Substitutions in a minibinder against an AsnC/Lrp domain protein

The starting design is a 72-residue minibinder that lays its second strand alongside a strand of its target, a transcription regulator AsnC/Lrp ligand binding domain-containing protein from Methanotrichaceae. All structures and binding outcomes here are computed predictions, not measurements.

Target sequence, possibly a single domain of the protein: MTDGIIMVKTVPGHERRVHRILKGIGGIRKMYILFGDFDLFLEVQVGGLLMLNGLVETIRRTEGVITTRTILAQSFEELGPLGTEAC

Starting binder sequence: SKRRLTIFLKDKKSGIWFELPVFLKDEESYERIKRFLEEQAKGEYLFRVVEGRKAKEFKTLEEVLEYLKSLV

In silico complex, binder last:
């Protein structure tokens, strides 16, 4: 599994529309509204970097999306029981 | 000493960049970063390591890991 954070910059005034569209896309676990250079903060989890790349492409093709930043992360669930890494 | 780096992975086919911000301070932090990259970066990627205004590019994971090791 690959965990990531995707920050999304939207066209001003399109935040709610983009949120509604992204809500229907698999791999997005949570969405938050931001108040800085980016407008949306997405917690994502997918099967690997190839799938993450596809998810980012899909998000970037969404009407009202200007750009994204994708930060690779590791969830505590990937660290194994009680947050200890198994491998 | 603790070094703040961002490791960028560029998917060669799509041109999309992934970012891995890290603190590199010791052998333990290096080994964690190494293990993570080896698990995640199994495809063909170009790499860019940025520290402040300095940027270095690498064509293989092995080159990146050698560079990071040299900084510890």

Binder residues Phe18 to Pro21 lie along the target's Arg69 to Leu72. Loops carrying the binder's Asp11, Ser14, Ile16 and Tyr45 meet a helical face of the target, from Leu49 to Glu57. From the binder's first helix, Phe36 reaches target Leu72, Ala73 and Gln74, and Gln40 reaches target Thr2. Each trial makes one substitution in the template, meaning the best binder so far, and is judged against it.

Trial 1. Q: What does Glu19Asp do in the binder's second strand? A: It comes out behind in the prediction and is dropped. Glu19 forms a salt bridge with target Arg69, rests against Ile71, and hydrogen-bonds backbone to backbone with Thr70 and Leu72. With aspartate, the binder cannot be placed reliably on the target. The charge is unchanged but the side chain is one carbon shorter, which suggests that reaching Arg69 from the paired strand takes glutamate's length.

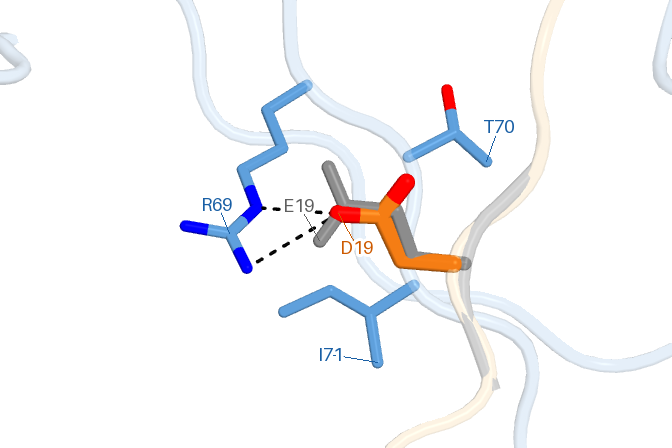
Glu19Asp beside target Arg69, Thr70 and Ile71, with the old side chain in gray, the new one in orange and the target's residues in blue. Throughout, dashed lines are the polar contacts of just the one model drawn; the description keeps to bonds found in a majority of the models.

Trial 2. Q: How does Arg35Ser fare in the binder's first helix? A: The prediction is about level, and the template keeps arginine. Arg35 only grazes target Cys87, and serine makes no lasting contact. Since a long, charged side chain can give way to a small, neutral one, this position probably adds little to the interface.

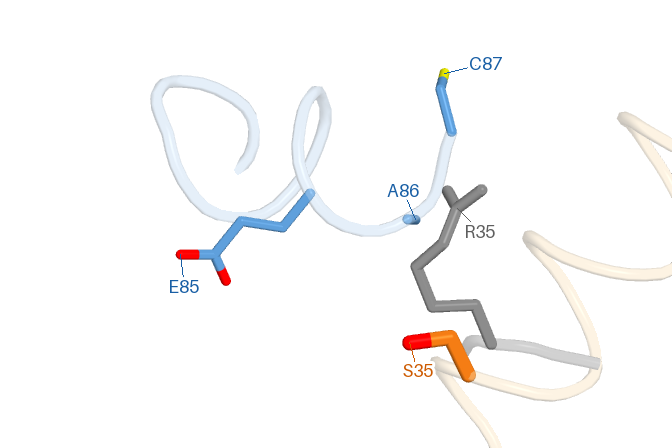
Arg35Ser, shown with target Glu85, Ala86 and Cys87.

Trial 3. Q: Back on the second strand, what comes of Glu19Lys? A: This design falls far behind in the prediction, so Glu19 stays. No trustworthy arrangement of the complex emerges, leaving lysine's contacts unknown. A positive side chain cannot replace glutamate's salt bridge to target Arg69 and may repel it, which would explain why reversing the charge costs more than shortening the acid.

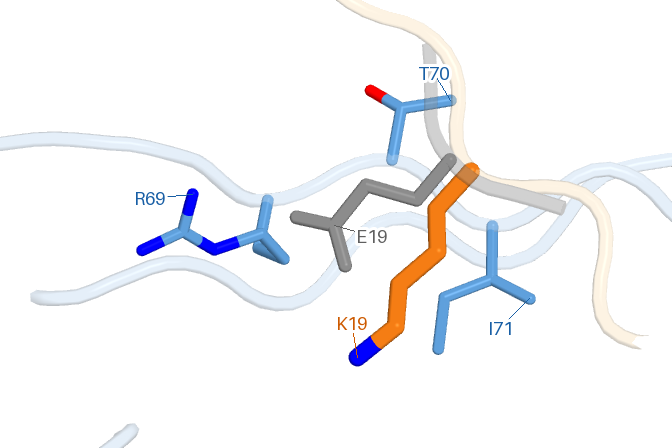
Glu19Lys with Arg69, Thr70 and Ile71 of the target.

Trial 4. Q: One residue along, what is the effect of Leu20Arg? A: It comes out roughly even and is not adopted. Leu20 leans on target Leu72. Arginine keeps that contact, adds one with Gln74 and hydrogen-bonds to the backbone of Leu72 and Ala73, while the binder's Phe36 loses touch with target Ala73. The gains may be offset by that loss, or by the cost of drawing a flexible, charged group out of water.

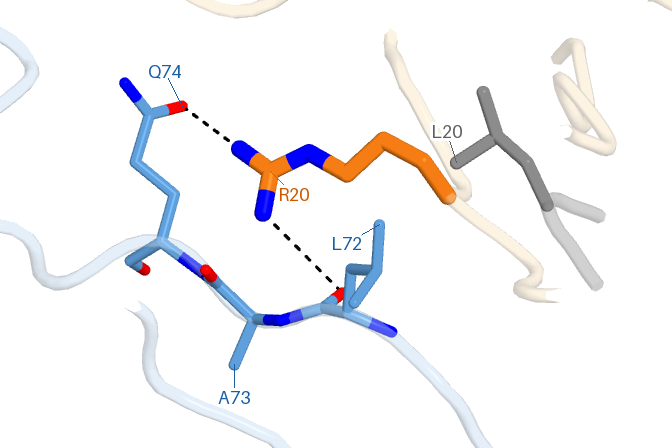
Leu20Arg alongside target Leu72, Ala73 and Gln74.

Trial 5. Q: What happens with Phe18Leu, on the same strand? A: The prediction puts it far behind, and it is discarded. Phe18 sits between the target's helix and strand, touching Leu49, Leu52 and Asn53 on one side and Thr70 and Leu72 on the other. The leucine variant has no dependable placement. Leucine is hydrophobic too, but it is smaller and branched, and probably cannot span this space as the flat ring does.

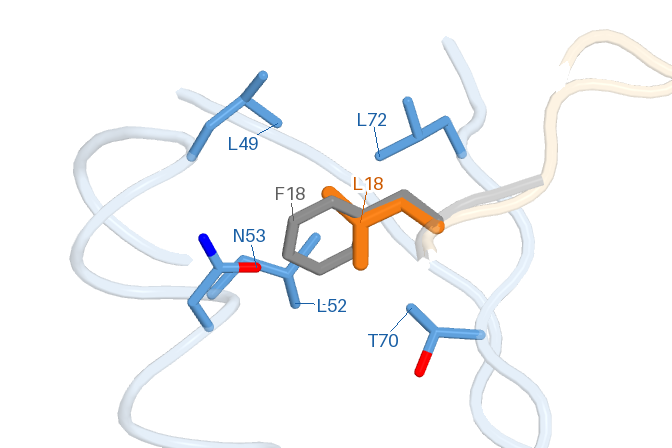
Phe18Leu among target Leu49, Leu52, Asn53, Thr70 and Leu72.

Trial 6. Q: And Phe18Tyr, which adds a hydroxyl to the ring? A: Tyrosine comes out behind, so the template retains Phe18. Again it is uncertain how the binder would sit. The ring's neighbours include three target leucines, whose side chains offer a hydroxyl no hydrogen bond and may leave it little room. Taken together, the two substitutions suggest that this site prefers a ring with a nonpolar tip.

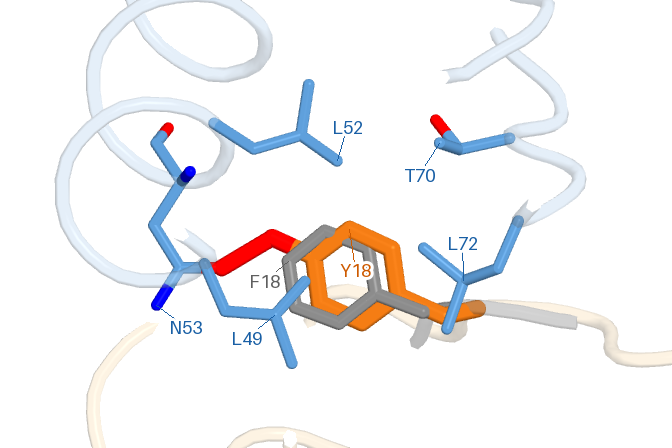
Phe18Tyr among target Leu49, Leu52, Asn53, Thr70 and Leu72.

Trial 7. Q: Where does Ala41Lys, in the loop after the binder's first helix, leave the design? A: Far behind in the prediction, and alanine stays. Ala41 just brushes target Leu49, and the lysine variant yields no convincing complex. One plausible reading is that a long, charged side chain fits poorly beside that hydrophobic residue. A position with little contact is not necessarily free to change.

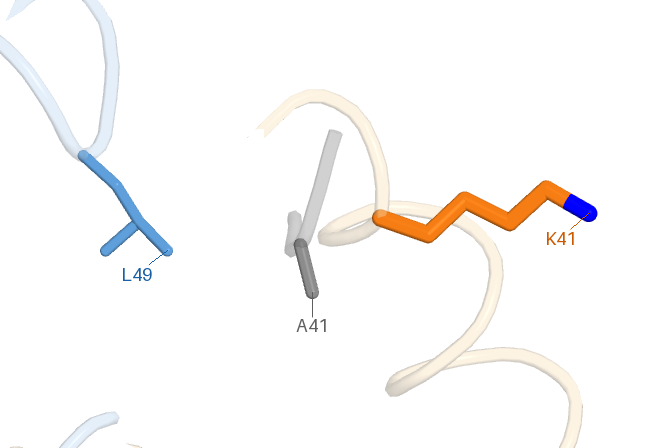
Ala41Lys near target Leu49.

Trial 8. Q: How does the starting design respond to the loop substitution Tyr45Phe? A: It drops far behind in the prediction, and Tyr45 is kept. Tyrosine lies against target Leu49, whereas with phenylalanine the binder's position is unresolved. Only the hydroxyl is removed, and it has no evident hydrogen-bond partner on the target, so the contacts do not explain the loss.

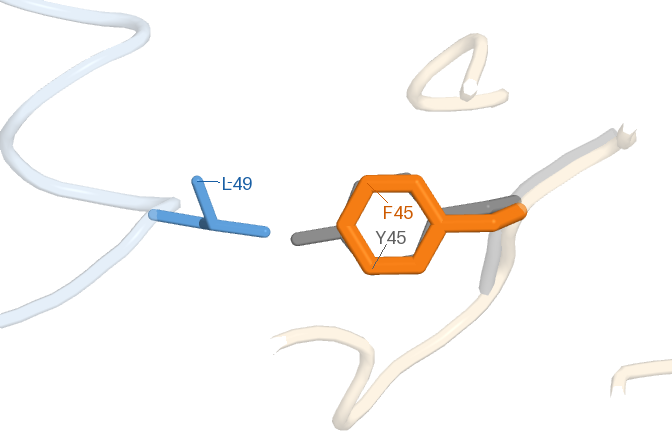
Tyr45Phe next to target Leu49.

Trial 9. Q: What follows from Gln40Phe in the binder's first helix? A: The variant lands far behind the template and is set aside. Gln40 touches target Thr2 and hydrogen-bonds to it, while the phenylalanine design cannot be located on the target with any certainty. An aromatic ring lacks the amide's donor and acceptor and is bulkier, so a lost bond, crowding or both could be responsible.

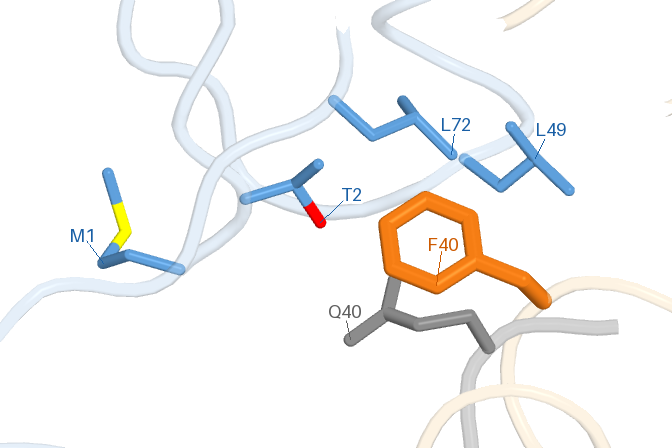
Gln40Phe with target Met1, Thr2, Leu49 and Leu72.

Trial 10. Q: What does Asp11Phe do in a binder loop facing the target's helix? A: It comes out far ahead in the prediction and becomes the template. Asp11 contacts only target Asn53, but phenylalanine also reaches Leu49 and Leu50. Elsewhere, the binder's Gln40 gains a hydrogen bond to the backbone of target Met1. The likely benefit is that the ring shields two hydrophobic side chains from water, a job for which a short, charged residue is poorly suited.

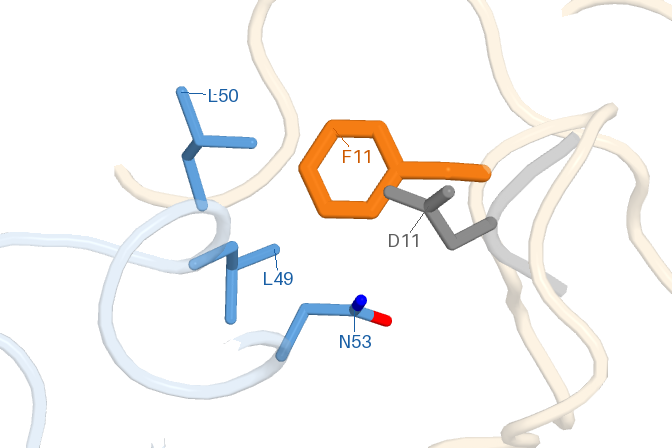
Asp11Phe beside target Leu49, Leu50 and Asn53.

Trial 11. Q: With Phe11 in the template, how does Tyr45Phe fare? A: It finishes far behind once more, so tyrosine remains. This time the new contact can be seen, and Phe45 rests on target Leu49 just as Tyr45 does. Nothing in those contacts accounts for so large a difference.

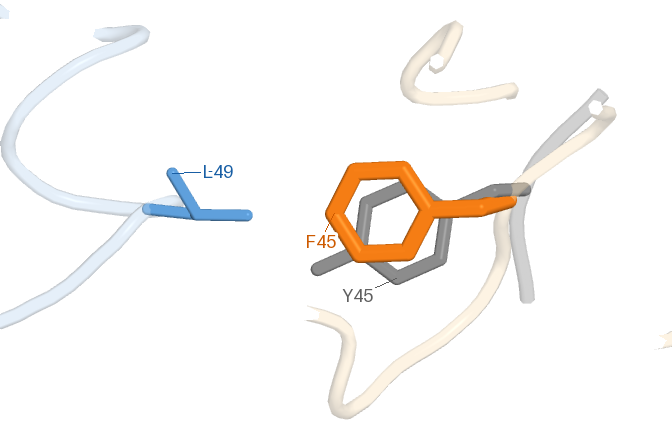
Tyr45Phe with Leu49 of the target.

Trial 12. Q: What is the result of Gly15Asp, in the loop between binder Ser14 and Ile16? A: The prediction places it far ahead, and Asp15 joins Phe11 in the template. Glycine and aspartate both make only glancing contact with target Arg60, so no new bond explains the gain. The negative charge may attract Arg60 at a distance, or replacing flexible glycine may steady the loop, but both ideas are conjecture.

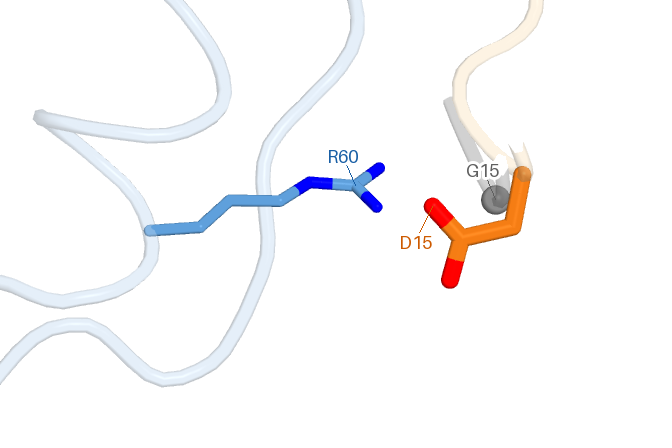
Gly15Asp near target Arg60.

Trial 13. Q: Further along the binder's second strand, what does Phe23Ile change? A: Predicted binding stays about the same, and the template keeps Phe23. Neither side chain holds a contact with the target. Exchanging one hydrophobic residue for another appears to be tolerated on this part of the strand, unlike at position 18.

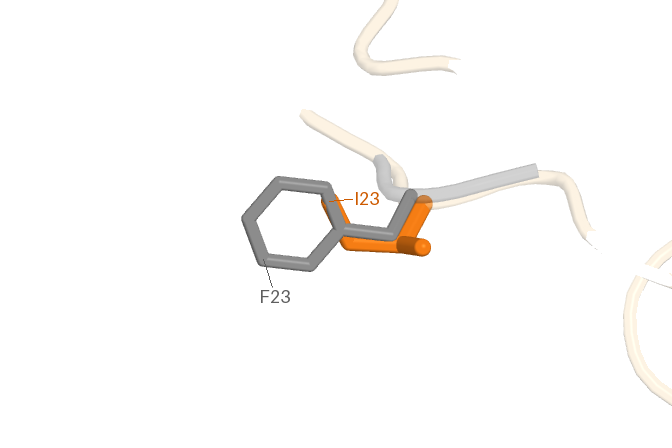
Phe23Ile, with no target residue close enough to be drawn.

Trial 14. Q: What about Glu57Asp in the binder's fourth strand? A: It comes out neither ahead nor behind to any real degree, and is not carried forward. Neither acid engages the target. The same shortening that hurts at binder position 19 goes unnoticed here, presumably because there is no target partner to reach.

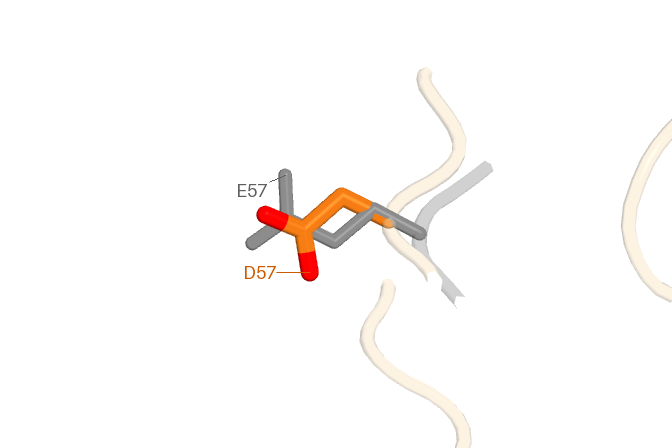
The binder's Glu57Asp, with no target residue near enough to show.

Trial 15. Q: With both Phe11 and Asp15 in place, what does Tyr45Phe do? A: It now runs about level with the template, which keeps Tyr45. Either ring contacts target Leu49, as in trial 11, yet the large penalty is gone. The two templates differ only at position 15, so Asp15 may make the modelled complex more tolerant, though the contacts do not show how. The effect of a substitution can depend on the rest of the design.

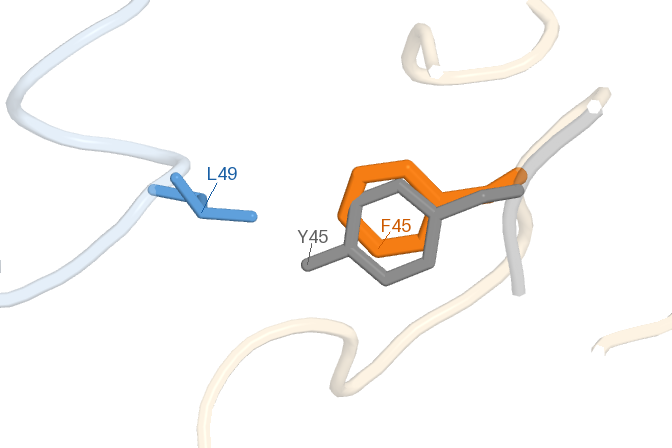
Tyr45Phe beside target Leu49.

Trial 16. Q: What happens when Phe11Asp restores that loop's original residue? A: The design comes out far behind in the prediction, and Phe11 stays. Aspartate loses target Leu49 and Leu50 and scarcely reaches Asn53. New contacts appear between binder Leu9 and target Leu72, and between binder Gln40 and target Leu49, but they do not make up the difference. Covering the two helix leucines seems to matter even with Asp15 present.

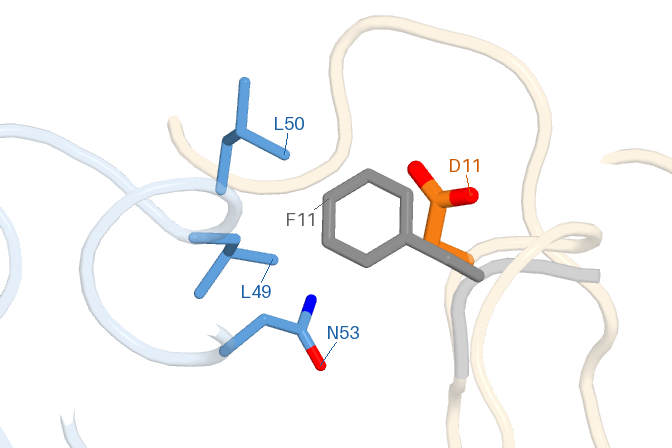
Phe11Asp with target Leu49, Leu50 and Asn53.

Trial 17. Q: How does Phe11Pro compare at the same position? A: Proline also trails far behind the template and is rejected. It still touches target Leu50 and Asn53, and binder Leu9 picks up target Leu72, but position 11 no longer meets Leu49. Aspartate misses that leucine too, which points to the reach of the phenyl ring as important. Proline's constrained backbone may also reshape the loop.

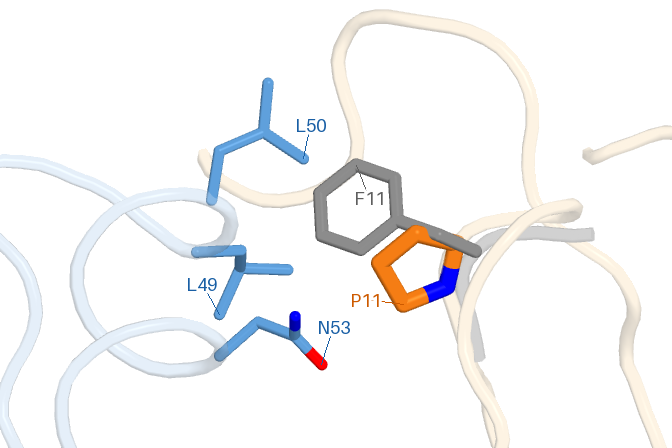
Phe11Pro alongside target Leu49, Leu50 and Asn53.

Trial 18. Q: What comes of Asp15Glu, which lengthens the acid in the binder's loop? A: The two are about even in the prediction, so Asp15 is retained. Aspartate's faint contact with target Arg60 disappears, and glutamate finds no regular partner. This argues against a precise pairing with Arg60. It fits either a general benefit of negative charge or a benefit of replacing glycine, without separating them.

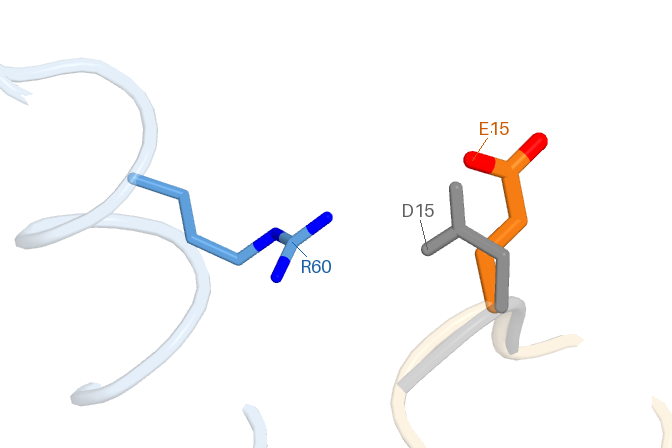
Asp15Glu, shown with target Arg60.

The best design overall is the template made in trial 12, which carries Asp11Phe and Gly15Asp. It comes out far ahead of the starting design in the prediction, and its interface is modelled with confidence.

Final binder sequence: SKRRLTIFLKFKKSDIWFELPVFLKDEESYERIKRFLEEQAKGEYLFRVVEGRKAKEFKTLEEVLEYLKSLV

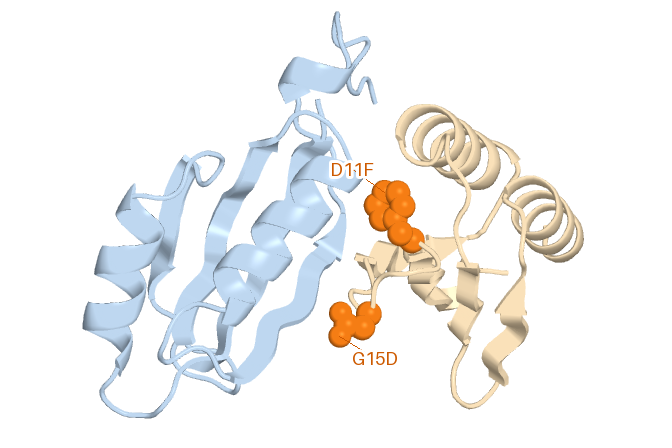
The whole final complex, with the target in pale blue, the binder in pale orange and the side chains changed by Asp11Phe and Gly15Asp as orange spheres.

Against this target, the predictions favor a binder that pairs with the strand from Arg69 to Leu72 and covers the leucines of the neighbouring helix. Three binder positions stand out. Position 18 does best with phenylalanine between the target's helix and strand, position 19 with glutamate reaching target Arg69, and position 11 with a large hydrophobic ring over target Leu49 and Leu50. Around them, the predictions prefer either acid to glycine at 15, a hydrogen-bonding glutamine at 40 and a small alanine at 41. Tyrosine is the safer choice at 45, since phenylalanine matches it only once Asp15 is present. The binder's Ser14, Ile16, Pro21 and Phe36 also contact the target but are untested, while the substitutions tried at 20, 23, 35 and 57 make little difference.

The predictions count against leucine or tyrosine at 18, a shorter acid or a positive charge at 19, aspartate or proline at 11, phenylalanine at 40 and lysine at 41.